Client: Which surface of my target, a UspA domain-containing protein from Digenea, does this nanobody cover?

Target sequence: MSRRLSTFSKVPPIGSRSVLIAIDGSEHSKKAFDYYVNWLHRPDDSVTIYHAVEPVSLPTLSLSSPMANVKRVRELENDYSAECLRHNLIYQFLYESVEHIGASIIQQVEKYEVRLIVIGSRGLGAIKRTIMGSVSDYVVHHANTAVCVVPSIDEVECTS

Starting nanobody: QVQLQESGGGLVQAGGSLRLSCAASGSISSDSASGWYRQAPGKEREFVAAILSSGSTNYADSVKGRFTISRDNAKNTVYLQMNSLKPEDTAVYYCAVFEAFGIFQRYWGQGTQVTVSS

Here is the predicted structure of the unmutated complex.
Amino acid sequence: MSRRLSTFSKVPPIGSRSVLIAIDGSEHSKKAFDYYVNWLHRPDDSVTIYHAVEPVSLPTLSLSSPMANVKRVRELENDYSAECLRHNLIYQFLYESVEHIGASIIQQVEKYEVRLIVIGSRGLGAIKRTIMGSVSDYVVHHANTAVCVVPSIDEVECTS
Amino acid sequence: QVQLQESGGGLVQAGGSLRLSCAASGSISSDSASGWYRQAPGKEREFVAAILSSGSTNYADSVKGRFTISRDNAKNTVYLQMNSLKPEDTAVYYCAVFEAFGIFQRYWGQGTQVTVSS
């Protein structure tokens, strides 16, 4: 007997912990995902892989064609889906174009009843002036749930 | 409820081939992903191969180049073609279907034994 799709919400199964992992296609966000898989994951977690982007309007900084952006997002979805299946995770992948990435992450907390947010310390924005990026800083200050900020190691090389 | 029925397992000599099938009863969403996992005695269940709704495939390193996952949507069936089999491939093979449409659901088959003799 086939399962019927819910038309009202994408609420996680009863009894599972809802986790949101914010990604932007960078190595920073991949390390945050890997950290979750290796150190935080619980059986039966319901994982939302969330990719939110801001529009870029400057000609010299614009994304390439709309077709290239669709292709980029599909490749990202495939890569994370493969990893989730490899680790036997219960997951969904969401993509949105939004004005404010940090605020959109906070909105997902209510929508999916998120109990844990996993985010890289950098990578979800263009700001390079601080150790913590503007998106992760916003999320830490505004979230009503636990936030795990995973540090980047790209700025430190071990030269034993 | 969706029920998964694996078939195609059995005994085969090293270097041989087997094709596993996983037929689903009922309707499976075109947005579902499917995969094959295996469990050898005394070991944890491990990932073998997956096919995503996009048609993209992914394989465990230990089976790349030897195994091929495919799907026939008209028959609601997922296949695993296993070539160049090794004794290390001996395990119970499980089919899984993951539906992410509004319901975080994962379905398992009962498993089919694959035994590769040296």
């Amino acid at each position: 007997m086939s399962r019927r799709l819910s038309t009202f919400s994408k609420v996680p199964p009863i009894g599972s912990r809802s986790v949101l992992i914010a990604i932007d296609g960078s190595e920073h966000s991949k390390k945050a995902f890997d950290y979750y898989v290796n150190w935080l994951h619980r059986p039966d977690d319901s994982v939302t892989i969330y990719h939110a982007v801001e529009p870029v309007s400057l000609p010299t900084l614009s994304l390439s064609s709309p077709m290239a952006n669709v292709k980029r997002v599909r490749e990202l979805e495939n890569d994370y889906s493969a990893e989730c299946l490899r680790h036997n995770l219960i997951y969904q992948f969401l993509y949105e174009s939004v004005e404010h990435i940090g605020a959109s992450i906070i909105q997902q907390v209510e929508k999916y009843e998120v109990r844990l947010i996993v985010i890289g310390s950098r990578g979800l924005g263009a700001i390079k002036r601080t150790i913590m990026g503007s998106v992760s800083d916003y999320v830490v200050h505004h979230a009503n749930t636990a936030v795990c900020v995973v540090p980047s190691i790209d700025e430190v090389e071990c030269t034993s | 409820q969706v029920q998964l029925q694996e078939s195609g397992g059995g005994l085969v000599q090293a270097g041989g081939s087997l094709r596993l099938s996983c037929a689903a009863s009922g309707s499976i969403s075109s947005d579902s992903a499917s995969g094959w996992y295996r469990q050898a005695p005394g070991k944890e269940r491990e990932f073998v191969a997956a096919i995503l709704s996009s048609g993209s495939t992914n394989y465990a390193d230990s089976v790349k180049g030897r195994f091929t996952i495919s799907r026939d949507n008209a028959k609601n069936t997922v296949y695993l073609q296993m070539n160049s089999l090794k004794p290390e491939d001996t395990a119970v093979y499980y089919c899984a279907v993951f539906e992410a449409f509004g319901i975080f659901q994962r379905y398992w088959g009962q498993g089919t034994q694959v035994t590769v003799s040296s």

Consultant: It covers a helix carrying N78, L85 and R86, the following loop around N88, and a strand carrying Y91 and Q92. Numbering runs sequentially along each chain, with no antibody scheme. Every structure and outcome here is a computed view of the interface, not a laboratory measurement.

Client: Is there any predicted binding penalty from L52F/G102D in the nanobody?

Consultant: Yes, a large one. L52 in CDR2 rests against target N78, while G102 in CDR3 only grazes target K10. The mutant has no reliable pose. Either the bulkier ring or the loss of a flexible glycine could be responsible.

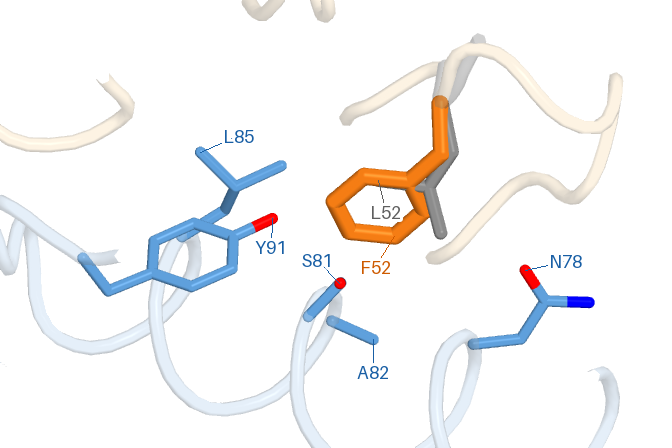
L52F overlaid on the earlier pose near target N78, S81 and L85, with the old side chain gray, the new one orange and target residues blue. Throughout, dashed lines are the polar contacts of just the one model drawn; the discussion ignores those that don't recur across predictions.

Client: Does Q105K reduce predicted affinity?

Consultant: Yes, it seems to decrease. Q105 in CDR3 has no lasting contact with the target, yet with lysine the binder cannot be placed confidently. The contacts don't explain this.

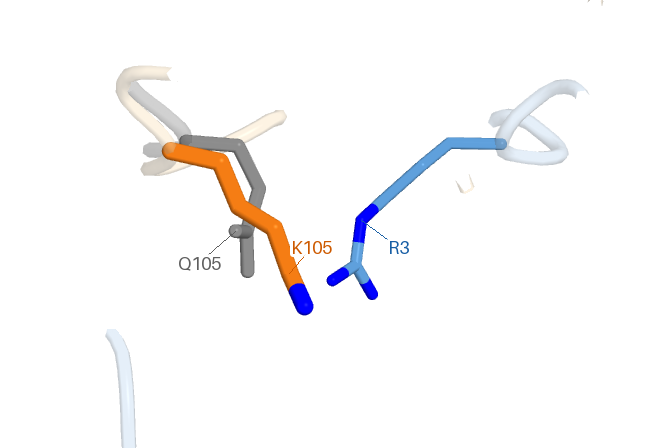
Q105K overlaid on the earlier pose near target R3.

Client: How is F104Y/R106I expected to bind: better, worse or equivalently?

Consultant: Much worse, with no dependable pose. In CDR3, F104 lies against target V11 to P13, S46 and I90 to Q92, and R106 hydrogen-bonds to target N88. Tyrosine adds a hydroxyl, and isoleucine's side chain cannot hydrogen-bond, but their effects aren't separable here.

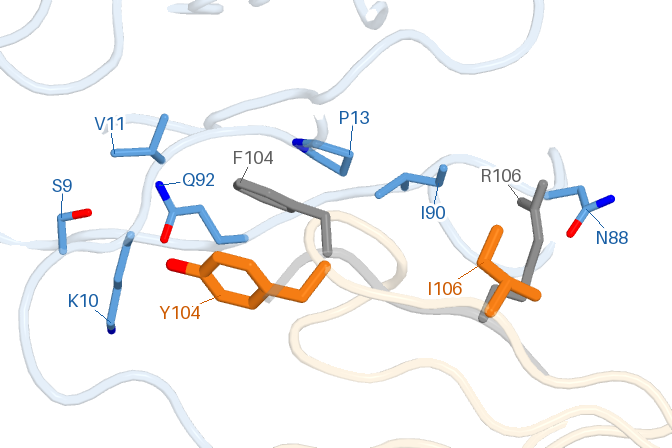
F104Y/R106I overlaid on the earlier pose near target V11, P13, N88, I90 and Q92.

Client: Tell me whether G26E/F98L is predicted to bind better or worse than the best design so far.

Consultant: Far worse, and its placement is uncertain. G26 in CDR1 merely brushes target S2, whereas F98 in CDR3 packs against target Y91. Losing that aromatic pairing may matter, though the glutamate could also contribute.

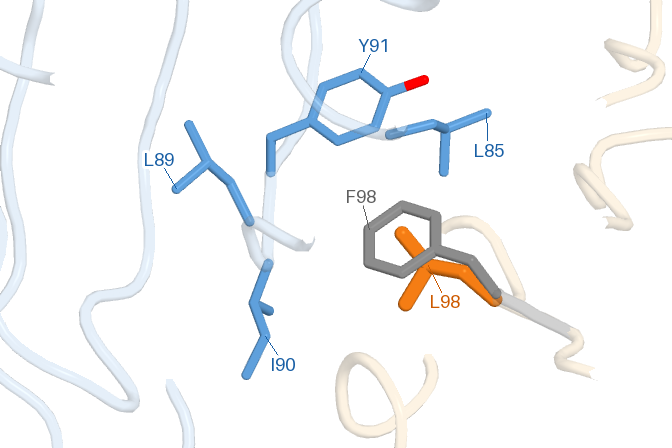
F98L overlaid on the earlier pose near target L85, L89 and Y91.

Client: Does the F104P mutant show enhanced predicted affinity?

Consultant: Yes, greatly enhanced, so it becomes the best design so far. Proline keeps only Y91 and Q92 of the phenylalanine's target partners. The binder shifts, bringing its A33 onto target L85 and its F98 onto target N88 and L89. A compact residue that stiffens CDR3 may let the rest of the binder seat better.

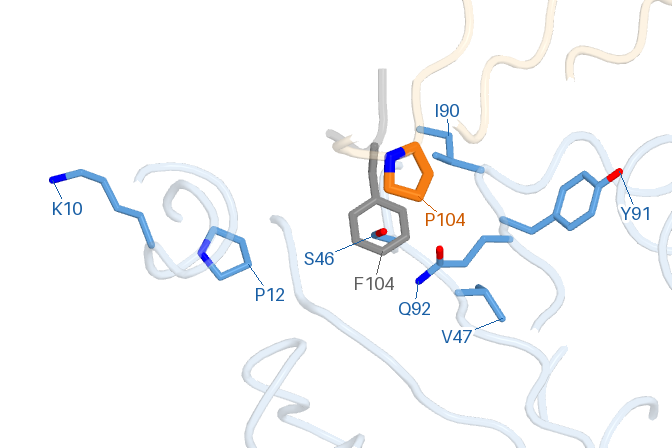
F104P beside target I90, Y91 and Q92.

Client: On that background, any predicted penalty from L52N?

Consultant: Yes, a severe one. Binder L52 now lies against N78 and S81 on the target helix, and asparagine leaves no credible pose. Although those partners are polar, leucine's nonpolar surface seems to fit them better than an amide does.

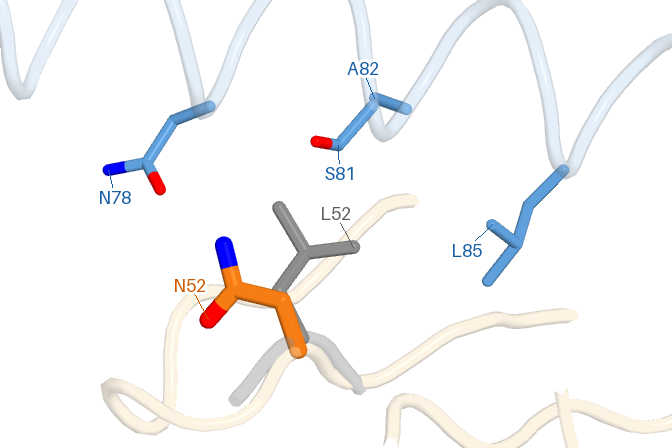
L52N overlaid on the earlier pose near target N78, S81 and A82.

Client: Does S56R/N58R lower the computed affinity?

Consultant: Yes, sharply. In CDR2, S56 just reaches target N78, and N58 sits against target A82. With both arginines, no clear pose emerges. They may crowd the helix or repel target R86, but neither can be singled out.

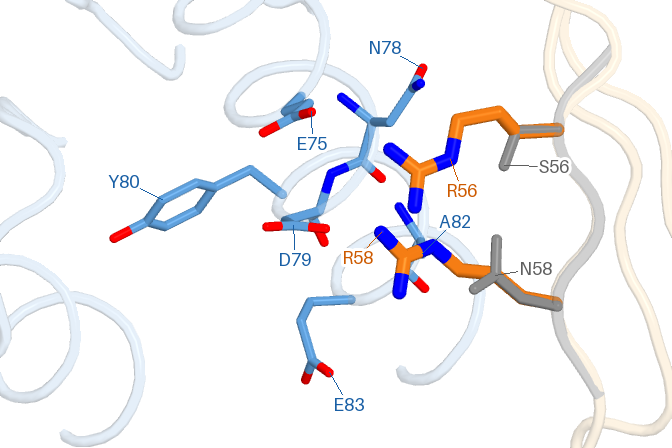
S56R/N58R overlaid on the earlier pose near target N78, D79, A82 and E83.

Client: Evaluate L52F alone: a better, worse or equivalent binder in the model?

Consultant: A much worse one. Leucine's contacts with target N78 and S81 give way to an uncertain pose. Phenylalanine is also hydrophobic but larger and flatter, so together with L52N this suggests that shape matters as well as polarity.

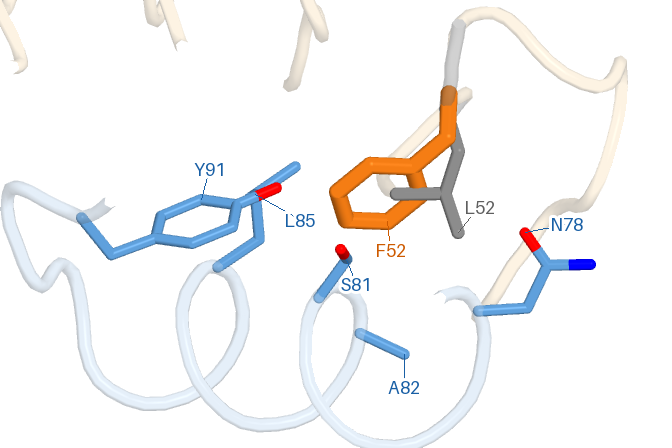
L52F overlaid on the earlier pose near target N78, S81 and L85.

Client: Is R106K expected to leave binding better or worse?

Consultant: Considerably worse. Binder R106 now forms a salt bridge with target D44, hydrogen-bonds to N88, including its backbone, and packs against N88 and I90. Lysine keeps the hydrogen bonds and the I90 contact but loses the rest, and binder F98 comes off target N88 and L89. Arginine's broad guanidinium group probably links D44 and N88 in a way a single amine cannot.

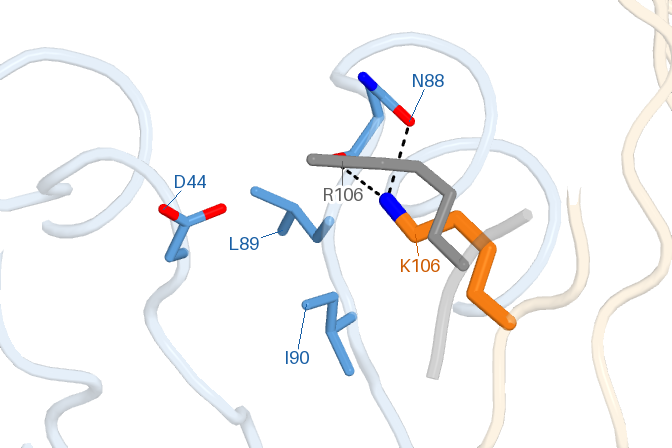
R106K beside target D44, N88 and I90.

Client: Does P104Y enhance the modelled affinity?

Consultant: No, it is greatly diminished. Tyrosine keeps target Y91 and Q92, adds P12, P13 and S46, and hydrogen-bonds to T48 and Q92. But the binder moves, and the contacts its A33 and F98 gained with proline disappear. A large ring here seems to win local contacts at the expense of the overall fit.

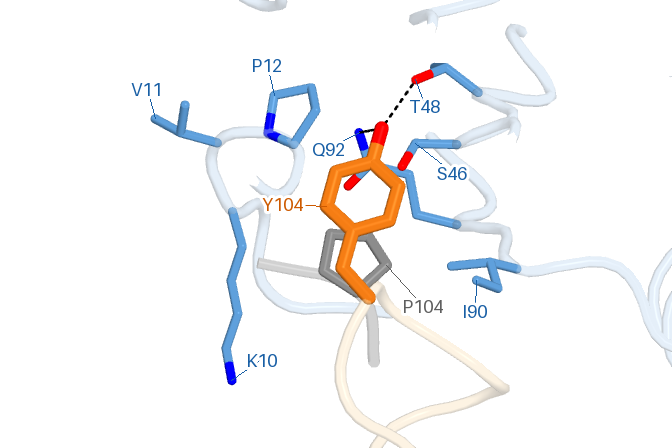
P104Y beside target P12, S46, T48 and Q92.

Client: Does N58D carry a predicted penalty?

Consultant: None; it's a bonus, and we carry it forward. Asparagine packed against target A82, whereas aspartate forms a salt bridge with target R86, and binder L52 picks up A82. The two side chains are nearly the same size, so the complementary charge is the likely benefit.

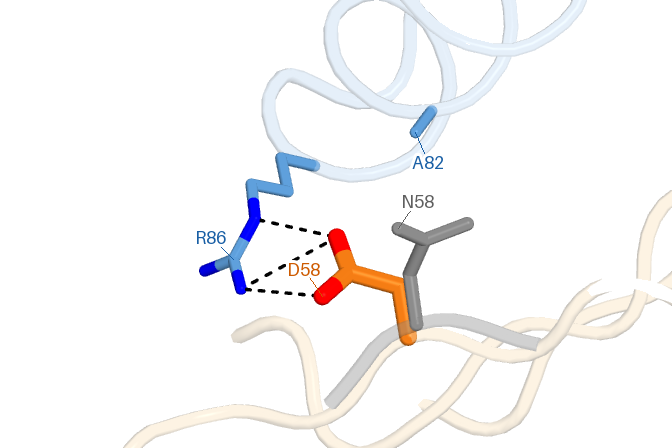
N58D beside target A82 and R86.

Client: Does A33N/F101I reduce predicted affinity?

Consultant: No, it seems to increase, making this the best design so far. In CDR1, N33 keeps alanine's contact with target L85 and adds a hydrogen bond to target Y91. Position 101 in CDR3 has no persistent target contact before or after. The pose shifts, and binder F98 loses target L89. The hydrogen bond is a plausible contributor, but the credit belongs to the pair.

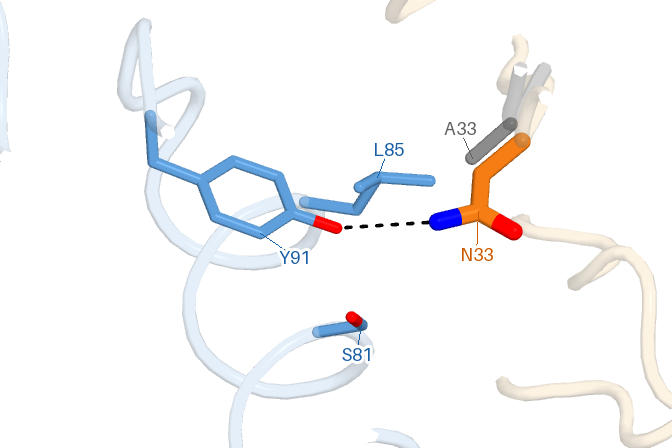
A33N beside target S81, L85 and Y91.

Client: Evaluate F98L alone: better, worse or equivalent predicted binding?

Consultant: Far worse. Leucine touches target L85 and Y91, just as phenylalanine does, although the binder shifts. The contacts alone don't explain the drop; perhaps the broad aromatic ring fills that space more snugly.

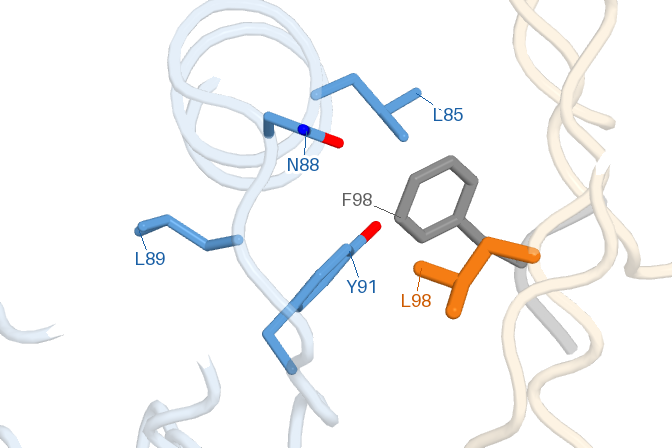
F98L beside target L85, N88 and Y91.

Client: Tell me whether R106M should bind better or worse, according to the model.

Consultant: Much worse, with no trustworthy pose. Methionine is long and flexible but uncharged, so it cannot replace arginine's salt bridge to target D44 or its hydrogen bonds to N88. As with lysine, reach alone appears insufficient.

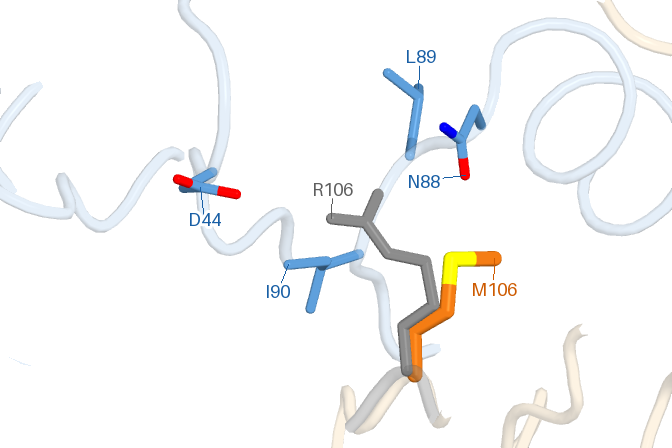
R106M overlaid on the earlier pose near target D44, N88 and I90.

Client: Does S34E/D58F show enhanced computed affinity?

Consultant: No, diminished. S34 in CDR1 skims target L85, and glutamate finds no stable partner. F58 packs against target A82 and R86 but gives up the salt bridge, and the pose shifts. That lost charge pairing is a likely cost, though S34E may share the blame.

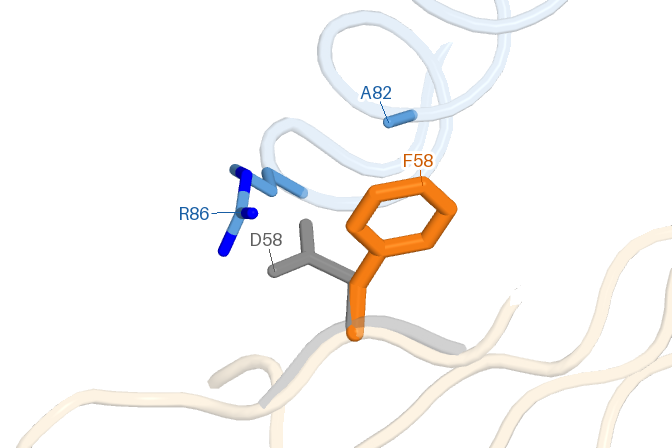
D58F beside target A82 and R86, with the old binder overlaid on the new pose.

Client: Any predicted penalty from N33L/L52F?

Consultant: Yes, a heavy one, and the pose is unresolved. Leucine at 33 cannot make asparagine's hydrogen bond to target Y91, and phenylalanine again replaces the leucine against target N78 and S81. L52F was already unfavorable alone, so this says little about N33L.

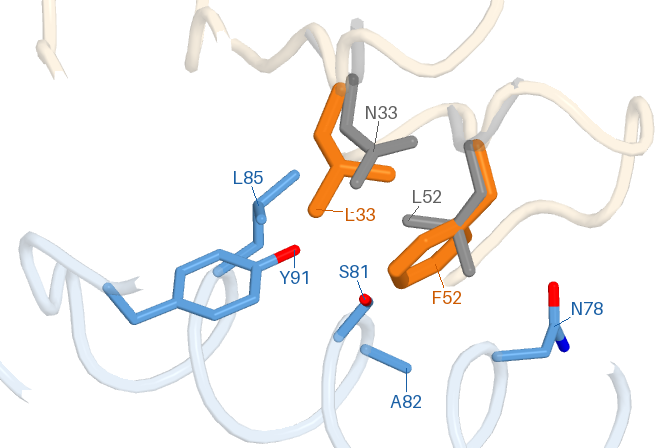
N33L/L52F overlaid on the earlier pose near target N78, S81, L85 and Y91.

Client: Does A50L/R106Y weaken the modelled binding?

Consultant: Yes, drastically, leaving no convincing pose. A50 in CDR2 sits against target L85, where leucine may be too large. Tyrosine at 106 lacks the charge to pair with target D44. Other replacements of that arginine suggest R106Y could suffice to explain the drop.

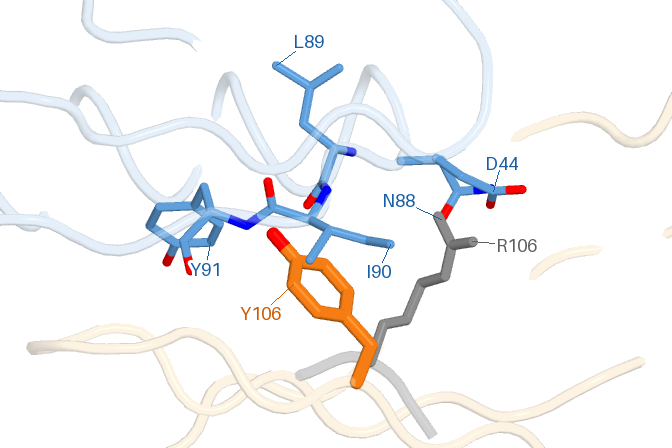
R106Y overlaid on the earlier pose near target D44, N88 and I90.

Client: Is G35D predicted to be a better, worse or equivalent binder?

Consultant: A far worse one, with no firm placement. G35, at the end of CDR1, lies at the fringe of contact with target L85. Aspartate would put bulk and charge beside that hydrophobic side chain, which is probably hard to accommodate.

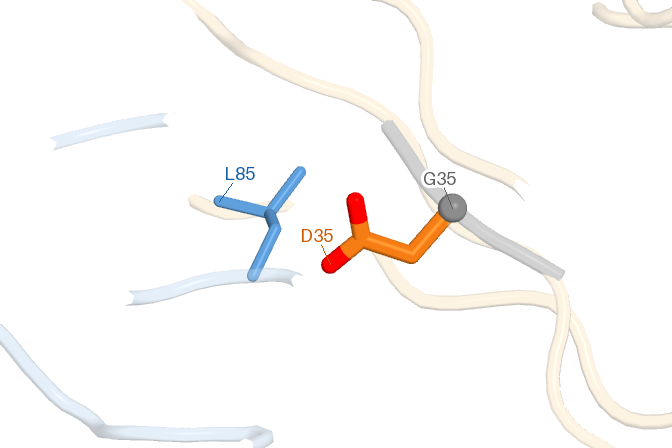
G35D overlaid on the earlier pose near target L85.

Client: Which design comes out best overall?

Consultant: The one carrying A33N/N58D/F101I/F104P. It has a confidently modelled interface and is predicted to bind far better than the starting nanobody.

Final sequence: QVQLQESGGGLVQAGGSLRLSCAASGSISSDSNSGWYRQAPGKEREFVAAILSSGSTDYADSVKGRFTISRDNAKNTVYLQMNSLKPEDTAVYYCAVFEAIGIPQRYWGQGTQVTVSS

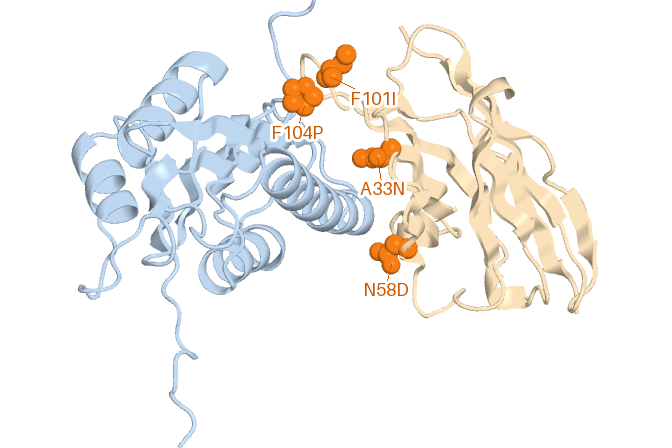
The final complex, with the target pale blue, the binder pale orange and side chains that differ from the start as orange spheres.

Client: So what does this target want from a binder?

Consultant: The predictions favor a close, largely nonpolar fit around target L85, supplied by binder F47, A50 and F98, with Y37 hydrogen-bonding to its backbone. They favor an aromatic ring at binder 98 against target Y91, a compact proline at 104 against target Y91 and Q92, and leucine at 52 against target N78 and S81. Asparagine at 33 offers target Y91 a hydrogen bond, though its benefit is seen only together with F101I.

Charge pairs flank that core: binder D58 meets target R86, and binder R106 ties target D44 to N88, a job even lysine does poorly in the model. The predictions argue against replacing that arginine, putting a large ring at 104, swapping L52 for phenylalanine or asparagine, shrinking F98 to leucine, or introducing aspartate at 35 or lysine at 105.